A lone glutamate on a surface helix of the target draws in much of this antibody. The target is the divalent cation tolerance protein from Polynucleobacter, and the binder is an Fv with a heavy and a light chain. Structures and binding outcomes alike are computed from models, not measured.

Target: MDSIYLLITTVASAEEAKNLAQKTVENGLAACAQVQATCHSVYKWQGKLESATEYPIHFKTNESKKCALFQFIKEQHSYDVPEIISLKLDDVDPMYATWLNAQLATK

Starting design, the first working design: VH: EVQLVQSGAEVKKPGESLRISCKGSGYTFTNHSIEWVRQMPGKGLEWMGDIYPGISFTNYSPSFQGHVTISADKSISTAYLQWSSLKASDTAMYYCARKSTTGRRTFAYWGQGTLVTVSS VL: DIVMTQTPLSLPVTPGEPASISCKSSQSLLLSARNTDQLTWYLQKPGQSPQLLIYWASKRFSGVPDRFSGSGSGTDFTLKISRVEAEDVGVYYCQNSLEYPFTFGQGTKLEIK

The two are predicted to dock like this:
């Protein structure tokens, strides 16, 4: 069974978040995509302290789909330098892992 | 370097089918969407839709939804624009384009255009 | 759909003189998380494919002469040419780059009189 990953991005609107979550699941890139509550982001951008309300999205995927998911999110994303990061999951409930890998099986 | 090379001009009659092509080179074809833009004779540019070839994911302009089919064959790095039944109003120049990595969602790379003429 | 409206539609100019083109969008083009206006300008020279001039309302694309400048924010944008040259002849288009569908303005035909 493939290793399982949590992939995270943030977007600027609720509609963008819902559309991206739906498209990634429908196209077999993620088994699950969870639009989070908004966050207040603070960062420096082009030498200036900025703040924004953003919509985090959490994707559950596996090793075989991770790179395809990353590239799809990157191409669809509205930001010039988007947050797109992944974490390999150390422990996953076996039944959840089985379900997840079944959702992502190519056919 | 990124290049988009389109198929040659077409002369067709109303009711005929047509597929025109756009071949991408100089980049990883499956990682970048191909945009289609129509320009009717003497008129402006109109975004028709795009395809992300990695998973054949398409977006259509509402004005073109159901009127054309956008597809790709990633094994030969080629995107397609297709009509099942051409109309005289489909007479136009058709461009393919690819988004910039610098300006994000801006079209930095353009094909040379394919002139489609539909007349009885 | 975001409607892009250009004025004027035709712009005859004497060589060496400035030119100014207005583009107005029906909705704000500001990407608030990046504080960038997602407005793009293209030039289509006679018989050629369009070429990218300006992105993010005011940034010149690589190789674009500095006589071209973009300005504006929100819904009101302007492309200026400080001194028009013969090679600047063609049709100028603004485009919504914020969200699908990526709509274009009607075009402004710049020609030498």
């Amino acid at each position: 069974m493939d290793s399982i990953y949590l992939l995270i991005t943030t977007v600027a609107s609720a509609e963008e978040a819902k559309n991206l979550a739906q498209k990634t699941v429908e196209n077999g890139l993620a088994a699950c995509a969870q639009v989070q509550a908004t966050c207040h982001s603070v960062y420096k951008w082009q030498g200036k302290l900025e703040s924004a309300t953003e919509y985090p999205i959490h994707f559950k995927t596996n090793e075989s789909k991770k790179c395809a998911l990353f590239q799809f999110i990157k191409e669809q994303h509205s930001y010039d330098v988007p947050e797109i990061i992944s974490l390999k999951l150390d422990d996953v409930d076996p039944m959840y892992a089985t379900w997840l890998n079944a959702q992502l099986a190519t056919k | 370097e990124v290049q988009l090379v389109q198929s040659g001009a077409e002369v067709k009659k109303p009711g005929e089918s047509l597929r025109i092509s756009c071949k991408g080179s100089g980049y990883t074809f499956t990682n970048h969407s191909i945009e289609w833009v129509r320009q009717m004779p003497g008129k402006g540019l109109e975004w028709m839709g795009d395809i992300y070839p990695g998973i054949s994911f398409t977006n259509y302009s509402p004005s073109f939804q159901g009127h054309v089919t956008i597809s790709a064959d990633k094994s030969i790095s080629t995107a397609y624009l297709q009509w099942s039944s051409l109309k005289a109003s489909d007479t136009a120049m058709y461009y393919c384009a690819r988004k910039s990595t610098t300006g994000r969602r801006t079209f930095a790379y353009w094909g040379q255009g394919t002139l489609v003429t539909v007349s009885s | 759909d975001i409607v892009m409206t250009q004025t004027p539609l035709s712009l005859p100019v004497t060589p060496g003189e400035p030119a100014s083109i207005s583009c107005k969008s029906s909705q704000s083009l500001l990407l608030s998380a990046r504080n960038t206006d997602q407005l793009t300008w293209y030039l289509q020279k006679p018989g050629q494919s369009p070429q990218l001039l300006i992105y993010w309302a005011s940034k010149r694309f690589s190789g674009v002469p500095d006589r071209f400048s973009g300005s504006g924010s929100g819904t009101d944008f302007t492309l200026k040419i400080s001194r028009v040259e013969a090679e600047d002849v063609g049709v100028y288009y603004c485009q919504n780059s914020l969200e699908y569908p990526f709509t274009f303005g009607q075009g402004t035909k710049l020609e030498i009189k």

Numbering runs sequentially along each chain. The glutamate is target Glu75. In the starting model, heavy Ser33, Tyr52 and Lys99 all meet it. Heavy Ile55 and Phe57 lie against target Phe72 nearby, while light Arg34 reaches target Trp45, Tyr79 and Asp80. Each step below tests one or two mutations on the working design.

### Step 1: heavy 52 and 105

Q: What happens when p.Tyr52Leu in CDR-H2 and p.Arg105Trp in CDR-H3, both heavy, are made together?

A: The pair is predicted to impair binding, so the working design stays. Leu52 still touches target Phe72 and Glu75, as Tyr52 did. Trp105 covers target Gln76, His77 and Ser78, but Arg105's side-chain hydrogen bond to the backbone of Gln76 is gone. Losing that polar link may outweigh the added surface, though the pair cannot be split.

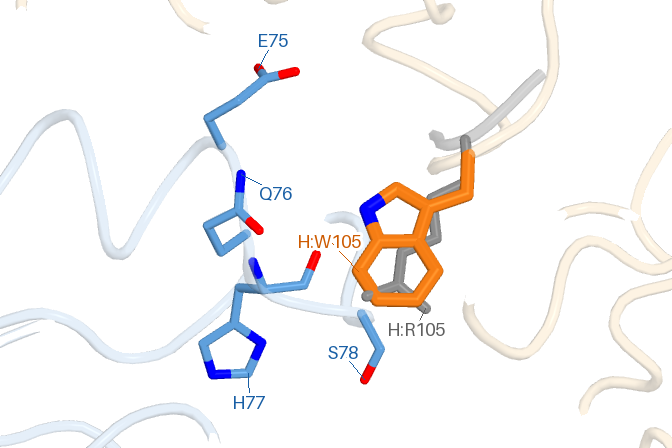
Heavy p.Arg105Trp, with the old side chain in gray, the new one in orange and target Glu75, Gln76, His77 and Ser78 in blue. The close-ups each come from a single predicted structure, whose polar contacts are dashed; the text goes by what most predictions agree on, which may be fewer bonds.

### Step 2: heavy 33 and 59

Q: Do two larger side chains, heavy p.Ser33Arg in CDR-H1 and p.Asn59Trp in CDR-H2, help?

A: By the model, this version is less likely to bind, and it is not kept. Ser33 makes backbone and side-chain hydrogen bonds to target Glu75. Arg33 still touches Glu75 but bonds to Gln76 instead. Trp59 gains contact with target Lys23, where Asn59 had only a marginal approach to Gln76. The extra bulk may fit poorly, but the model doesn't show which mutation costs more.

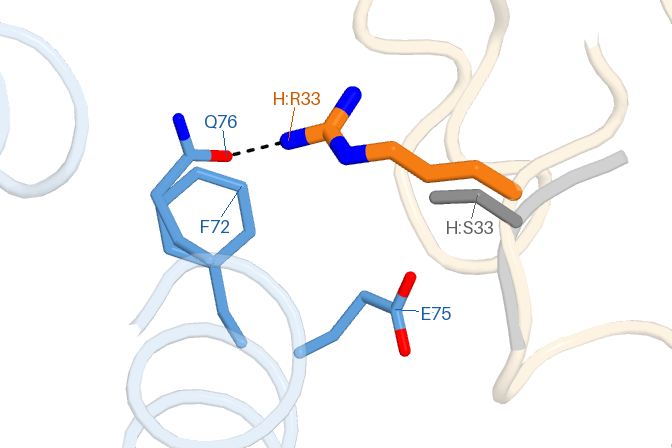
Heavy p.Ser33Arg beside target Phe72, Glu75 and Gln76.

### Step 3: heavy 52 and 104

Q: How does the design respond to heavy p.Tyr52Gln in CDR-H2 with p.Arg104Asp in CDR-H3?

A: The modelled interface deteriorates badly, and the working design is unchanged. Tyr52 had lain against target Phe72 and Glu75; Arg104 had touched Lys74 and bonded to the backbone of Lys74 and Tyr79. Neither new side chain can be placed reliably, so their contacts are unknown. Loss of the aromatic ring at 52 is one plausible cost, not separable from the change at 104.

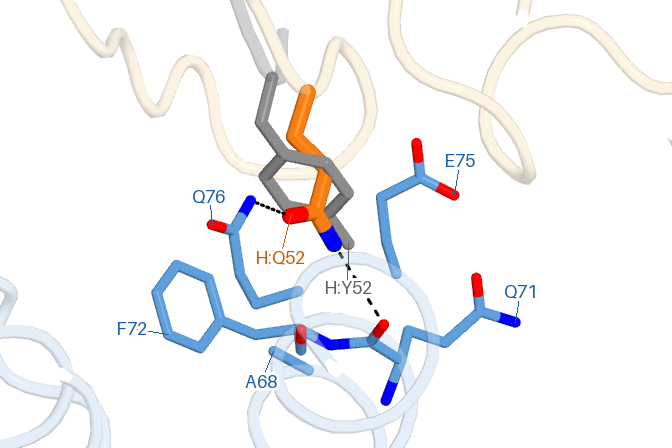
Heavy p.Tyr52Gln near target Ala68, Gln71, Phe72, Glu75 and Gln76.

### Step 4: heavy 33 and light 34

Q: Can heavy p.Ser33Leu in CDR-H1 and light p.Arg34His in CDR-L1 be tolerated together?

A: Together they are predicted to impair binding severely, so neither is carried forward. Ser33 bonds to target Glu75. Light Arg34 pairs with Asp80, touches Trp45 and Tyr79, and bonds to the backbone of Val81. The replacements have no dependable modelled position. Histidine is shorter and usually less charged than arginine, which may weaken the light-chain side, but Leu33 could share the blame.

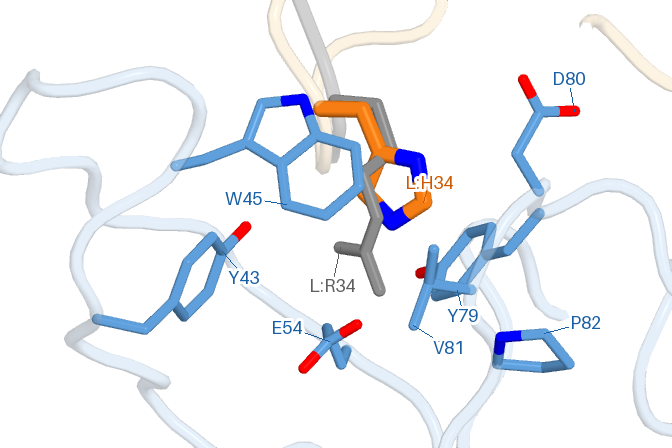
Light p.Arg34His near target Tyr43, Trp45, Glu54, Tyr79, Asp80, Val81 and Pro82.

### Step 5: heavy 32

Q: What does a single mutation, heavy p.His32Arg in CDR-H1, do?

A: It is predicted to improve binding and joins the working design. His32 only just approaches target Glu75, whereas Arg32 lies against it and forms a salt bridge. Opposite charges attract, which probably explains the gain; no second mutation clouds the reading.

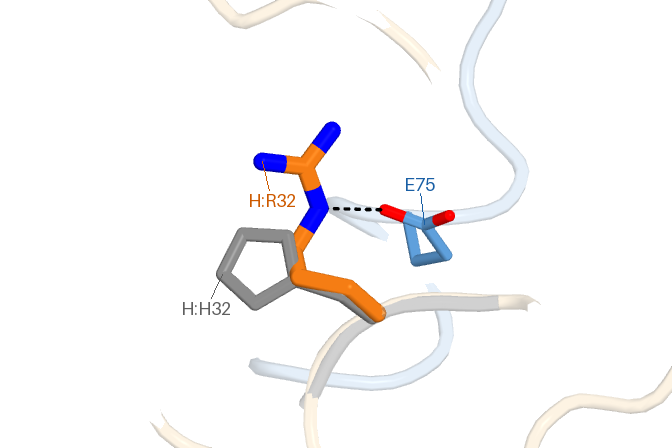
Heavy p.His32Arg facing target Glu75.

### Step 6: heavy 57 and light 31

Q: Is there a benefit in heavy p.Phe57Leu in CDR-H2 plus light p.Leu31Phe in CDR-L1?

A: No; the result is less likely to bind, by the model, and the working design stands. Phe57 touches target Lys23, Phe72 and Gln76, but Leu57 keeps only Phe72. Light Phe31 adds Ala12 to the existing Ser78 and Tyr79, yet light Ala33 loses its backbone bond to Tyr43. The smaller footprint at 57 may contribute, with the share of each mutation unresolved.

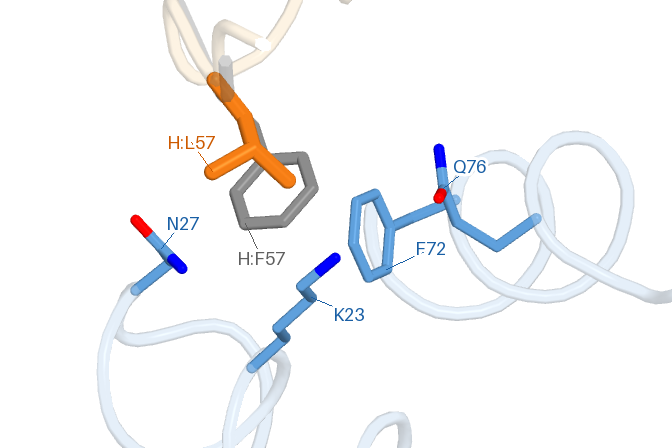
Heavy p.Phe57Leu among target Lys23, Asn27, Phe72 and Gln76.

### Step 7: heavy 52 and light 34

Q: What if heavy p.Tyr52Arg and light p.Arg34Val move a positive charge from one chain to the other?

A: The modelled interface is much worse, and both mutations are dropped. Tyr52's contacts with target Phe72 and Glu75, and Arg34's salt bridge with Asp80, are the features at stake. The model gives neither replacement a trustworthy position. Valine cannot carry the charge arginine had, a likely part of the loss, though Arg52 may add to it.

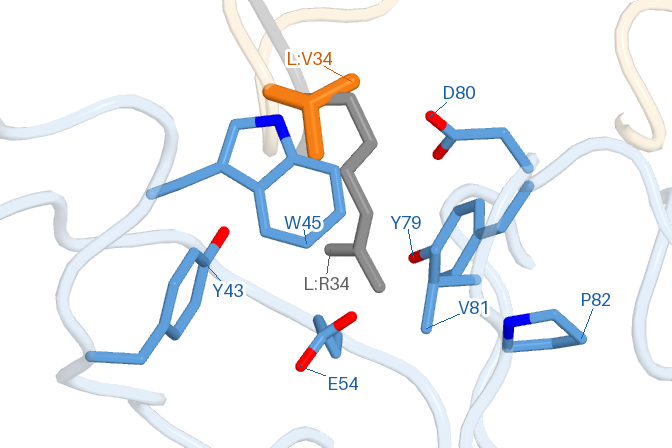
Light p.Arg34Val laid onto the earlier design's pose, with target Tyr43, Trp45, Glu54, Tyr79, Asp80, Val81 and Pro82.

### Step 8: heavy 106 and light 38

Q: Do heavy p.Thr106Ser in CDR-H3 and light p.Gln38Lys in CDR-L1 matter, given that neither original residue has a steady target contact?

A: The pair is predicted to improve binding, and both mutations enter the working design. Light Lys38 now bonds through its side chain to the backbone of target Ser78; lysine's longer reach may help. Ser106 still touches nothing. Nearby, heavy Arg104 gains a salt bridge with Glu75, and its backbone and that of Gly103 bond to Asp80. Credit cannot be divided between the two.

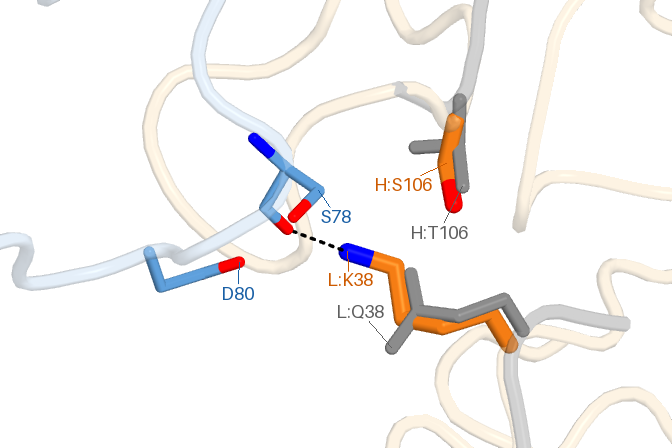
Light p.Gln38Lys and heavy p.Thr106Ser, with target Ser78 and Asp80.

### Step 9: heavy 31 and light 34

Q: How does the working design take heavy p.Asn31Asp in CDR-H1 and light p.Arg34Ile in CDR-L1?

A: It becomes far less likely to bind, by the model, so it reverts. Asp31 still touches target Gln71, as Asn31 did. Light Arg34 had a salt bridge with Glu54 and hydrogen bonds to Tyr43 and the backbone of Val81; Ile34 retains only contact with Trp45. Isoleucine cannot replace those polar links, a probable cause, although Asp31 is not cleared.

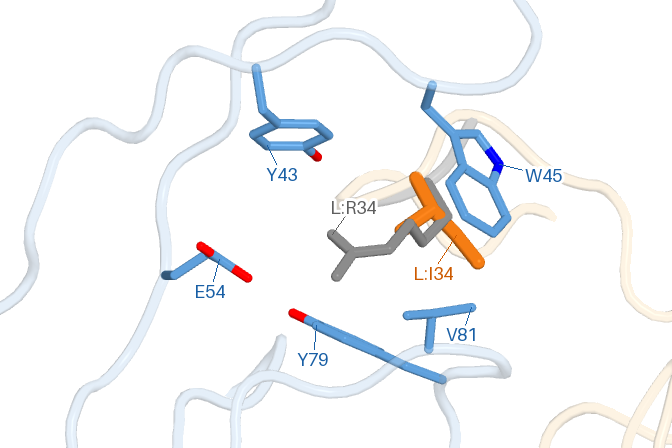
Light p.Arg34Ile near target Tyr43, Trp45, Glu54, Tyr79 and Val81.

### Step 10: heavy 59 and light 31

Q: Does heavy p.Asn59Val in CDR-H2 with light p.Leu31Tyr in CDR-L1 strengthen the interface?

A: The prediction is weaker binding, and the working design is retained. Light Tyr31 gains contact with target Ala12 and hydrogen bonds to Glu16 and Ser78. Val59 loses the faint approach to Gln76. Meanwhile light Ala33 loses its backbone bond to Tyr43, and heavy Arg104 its salt bridge with Glu75. The larger ring may disturb its neighbours, but Val59 could also contribute.

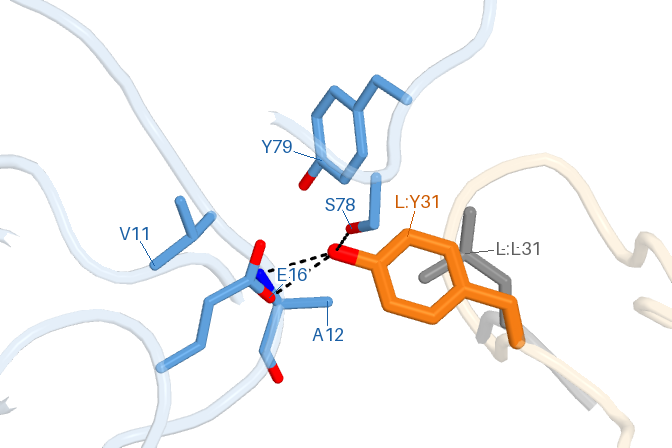
Light p.Leu31Tyr near target Val11, Ala12, Glu16, Ser78 and Tyr79.

### Step 11: heavy 52

Q: What does Tyr52's hydroxyl contribute, if heavy p.Tyr52Phe removes it alone?

A: Little, it seems: predicted binding is about the same, and tyrosine stays in the working design. Phe52 keeps target Phe72 and Glu75 and adds Gln71. Heavy Lys99 gains a salt bridge with Glu75, while Arg104 loses its bond to the backbone of Lys74. The shared aromatic ring probably matters more here than the hydroxyl.

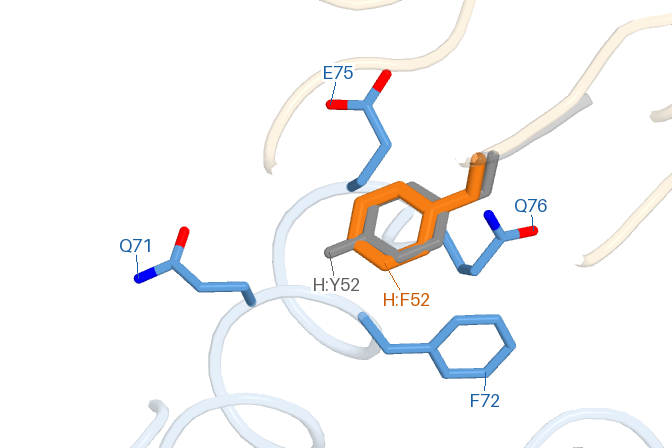
Heavy p.Tyr52Phe beside target Gln71, Phe72, Glu75 and Gln76.

### Step 12: heavy 55 and 104

Q: Can heavy p.Ile55Met in CDR-H2 and p.Arg104Asn in CDR-H3 replace the residues now in place?

A: This pair is predicted to impair binding and is set aside. Ile55 touches target Asn27, Leu29 and Phe72; Met55 loses Phe72. Asn104 has no steady contact, so Arg104's salt bridge with Glu75 disappears, though heavy Thr102 newly touches Lys74 and Pro82. Methionine's flexibility may suit this greasy patch less well, but the pair leaves that unproven.

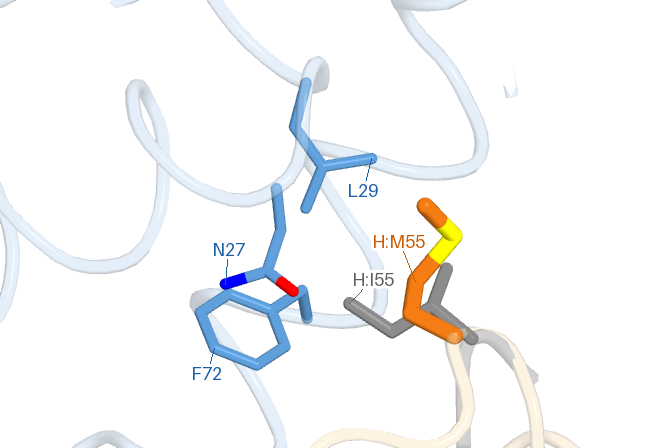
Heavy p.Ile55Met with target Asn27, Leu29 and Phe72.

### Step 13: heavy 52 and 55

Q: Does heavy p.Tyr52Arg, now beside p.Ile55Leu, profit from the nearby acid?

A: The modelled interface deteriorates sharply, and the working design holds. Arg52 does form a salt bridge with target Glu75, but Arg32 loses its own and Ser33 loses contact there. Leu55 keeps Leu29 and Phe72 but not Asn27. Positive side chains may be competing for one glutamate; the part played by Leu55 is unknown.

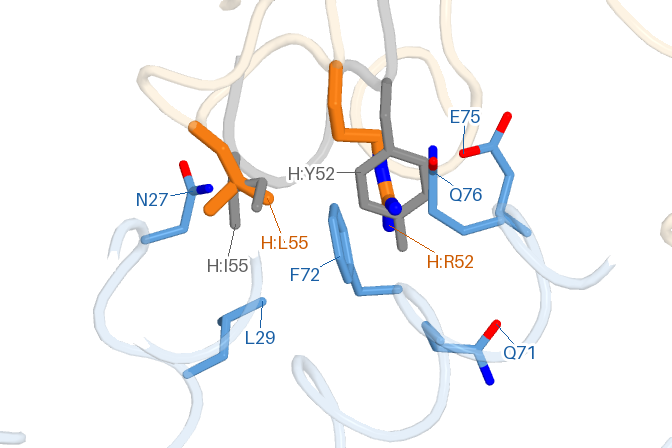
Heavy p.Tyr52Arg and p.Ile55Leu among target Asn27, Leu29, Gln71, Phe72, Glu75 and Gln76.

### Step 14: heavy 33 and 57

Q: What do two polar replacements, heavy p.Ser33Asn in CDR-H1 and p.Phe57Asp in CDR-H2, bring?

A: They are predicted to improve binding, and both are carried forward. Asn33 keeps the backbone bond to target Glu75 and adds a hydrogen bond to Gln76. Asp57 gives up Phe57's contact with Gln76 but still touches Lys23 and Phe72, forming a salt bridge with Lys23 and a hydrogen bond to Asn27. Opposite charges at 57 may help, though the gain belongs to the pair.

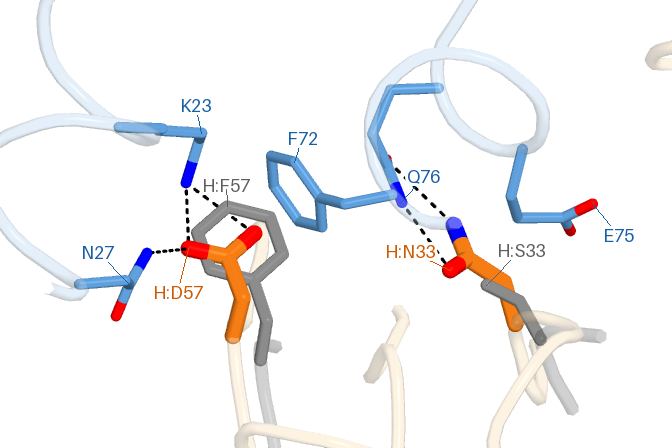
Heavy p.Phe57Asp and p.Ser33Asn with target Lys23, Asn27, Phe72, Glu75 and Gln76.

### Step 15: heavy 104

Q: How much depends on Arg104 when heavy p.Arg104Thr in CDR-H3 is tested alone?

A: Predicted binding barely shifts, so arginine remains in the working design. Arg104 has a salt bridge with target Glu75 and bonds to Lys74 and Asp80; Thr104 has no steady contact. Heavy Thr102 newly touches Lys74, and light Arg34 trades its salt bridge with Glu54 for one with Asp80. These shifts may compensate, but the contacts don't settle it.

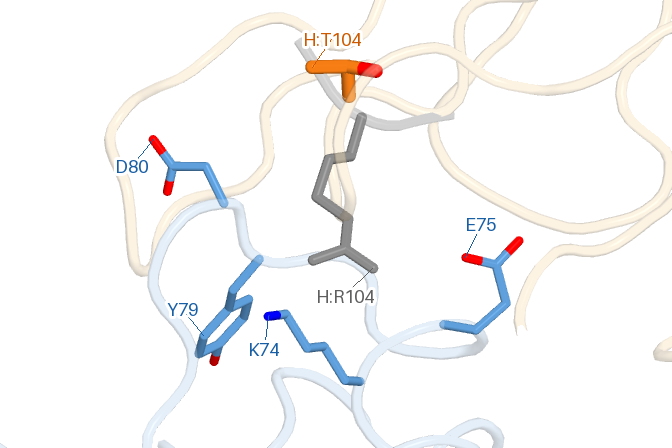
Heavy p.Arg104Thr near target Lys74, Glu75, Tyr79 and Asp80.

### Step 16: heavy 101 and light 100

Q: Do heavy p.Thr101Asn in CDR-H3 and light p.Tyr100Gly in CDR-L3 change anything?

A: Predicted binding is about the same, and neither mutation is adopted. Residue 101 stays at the fringe of target Asp80 either way, while Gly100 loses Tyr100's slight approach to Gln76. Such marginal contacts probably carry little weight.

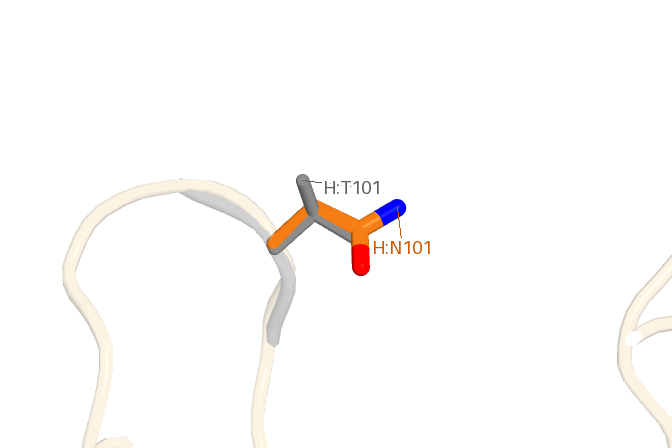
Heavy p.Thr101Asn, with no target residue close enough to be drawn.

### The best design and its lessons

The best design is the one formed at step 14, predicted to bind far better than the start. It carries heavy p.His32Arg, p.Ser33Asn, p.Phe57Asp and p.Thr106Ser, and light p.Gln38Lys.

Best design: VH: EVQLVQSGAEVKKPGESLRISCKGSGYTFTNRNIEWVRQMPGKGLEWMGDIYPGISDTNYSPSFQGHVTISADKSISTAYLQWSSLKASDTAMYYCARKSTTGRRSFAYWGQGTLVTVSS VL: DIVMTQTPLSLPVTPGEPASISCKSSQSLLLSARNTDKLTWYLQKPGQSPQLLIYWASKRFSGVPDRFSGSGSGTDFTLKISRVEAEDVGVYYCQNSLEYPFTFGQGTKLEIK

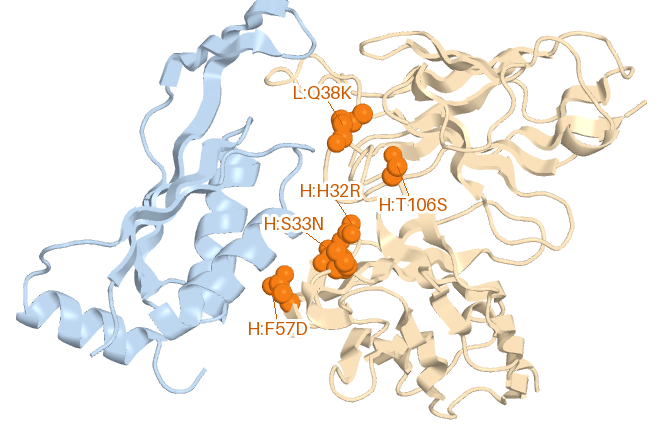
The whole complex, target in pale blue and binder in pale orange, with the side chains that differ from the start as orange spheres.

What does this target want from a binder? The predictions favor a positive side chain at heavy 32 to meet target Glu75, the clearest lesson because it was tested alone. Heavy 52 suits an aromatic ring, with or without a hydroxyl; leucine, glutamine and arginine appear only in losing pairs. Asparagine at heavy 33 and aspartate at 57 work as a pair, the latter facing target Lys23.

On the light chain, keep Arg34: histidine, valine and isoleucine all accompany large predicted losses, though never alone. Lys38 is favored together with heavy Ser106. Keep light Leu31 and heavy Ile55, since their tested replacements fare worse, again only in pairs. Heavy Arg104 looks replaceable by threonine despite its many contacts. Avoid crowding more positive charge around Glu75 at heavy 52, and don't assume that a bigger side chain or a longer list of contacts means better predicted binding.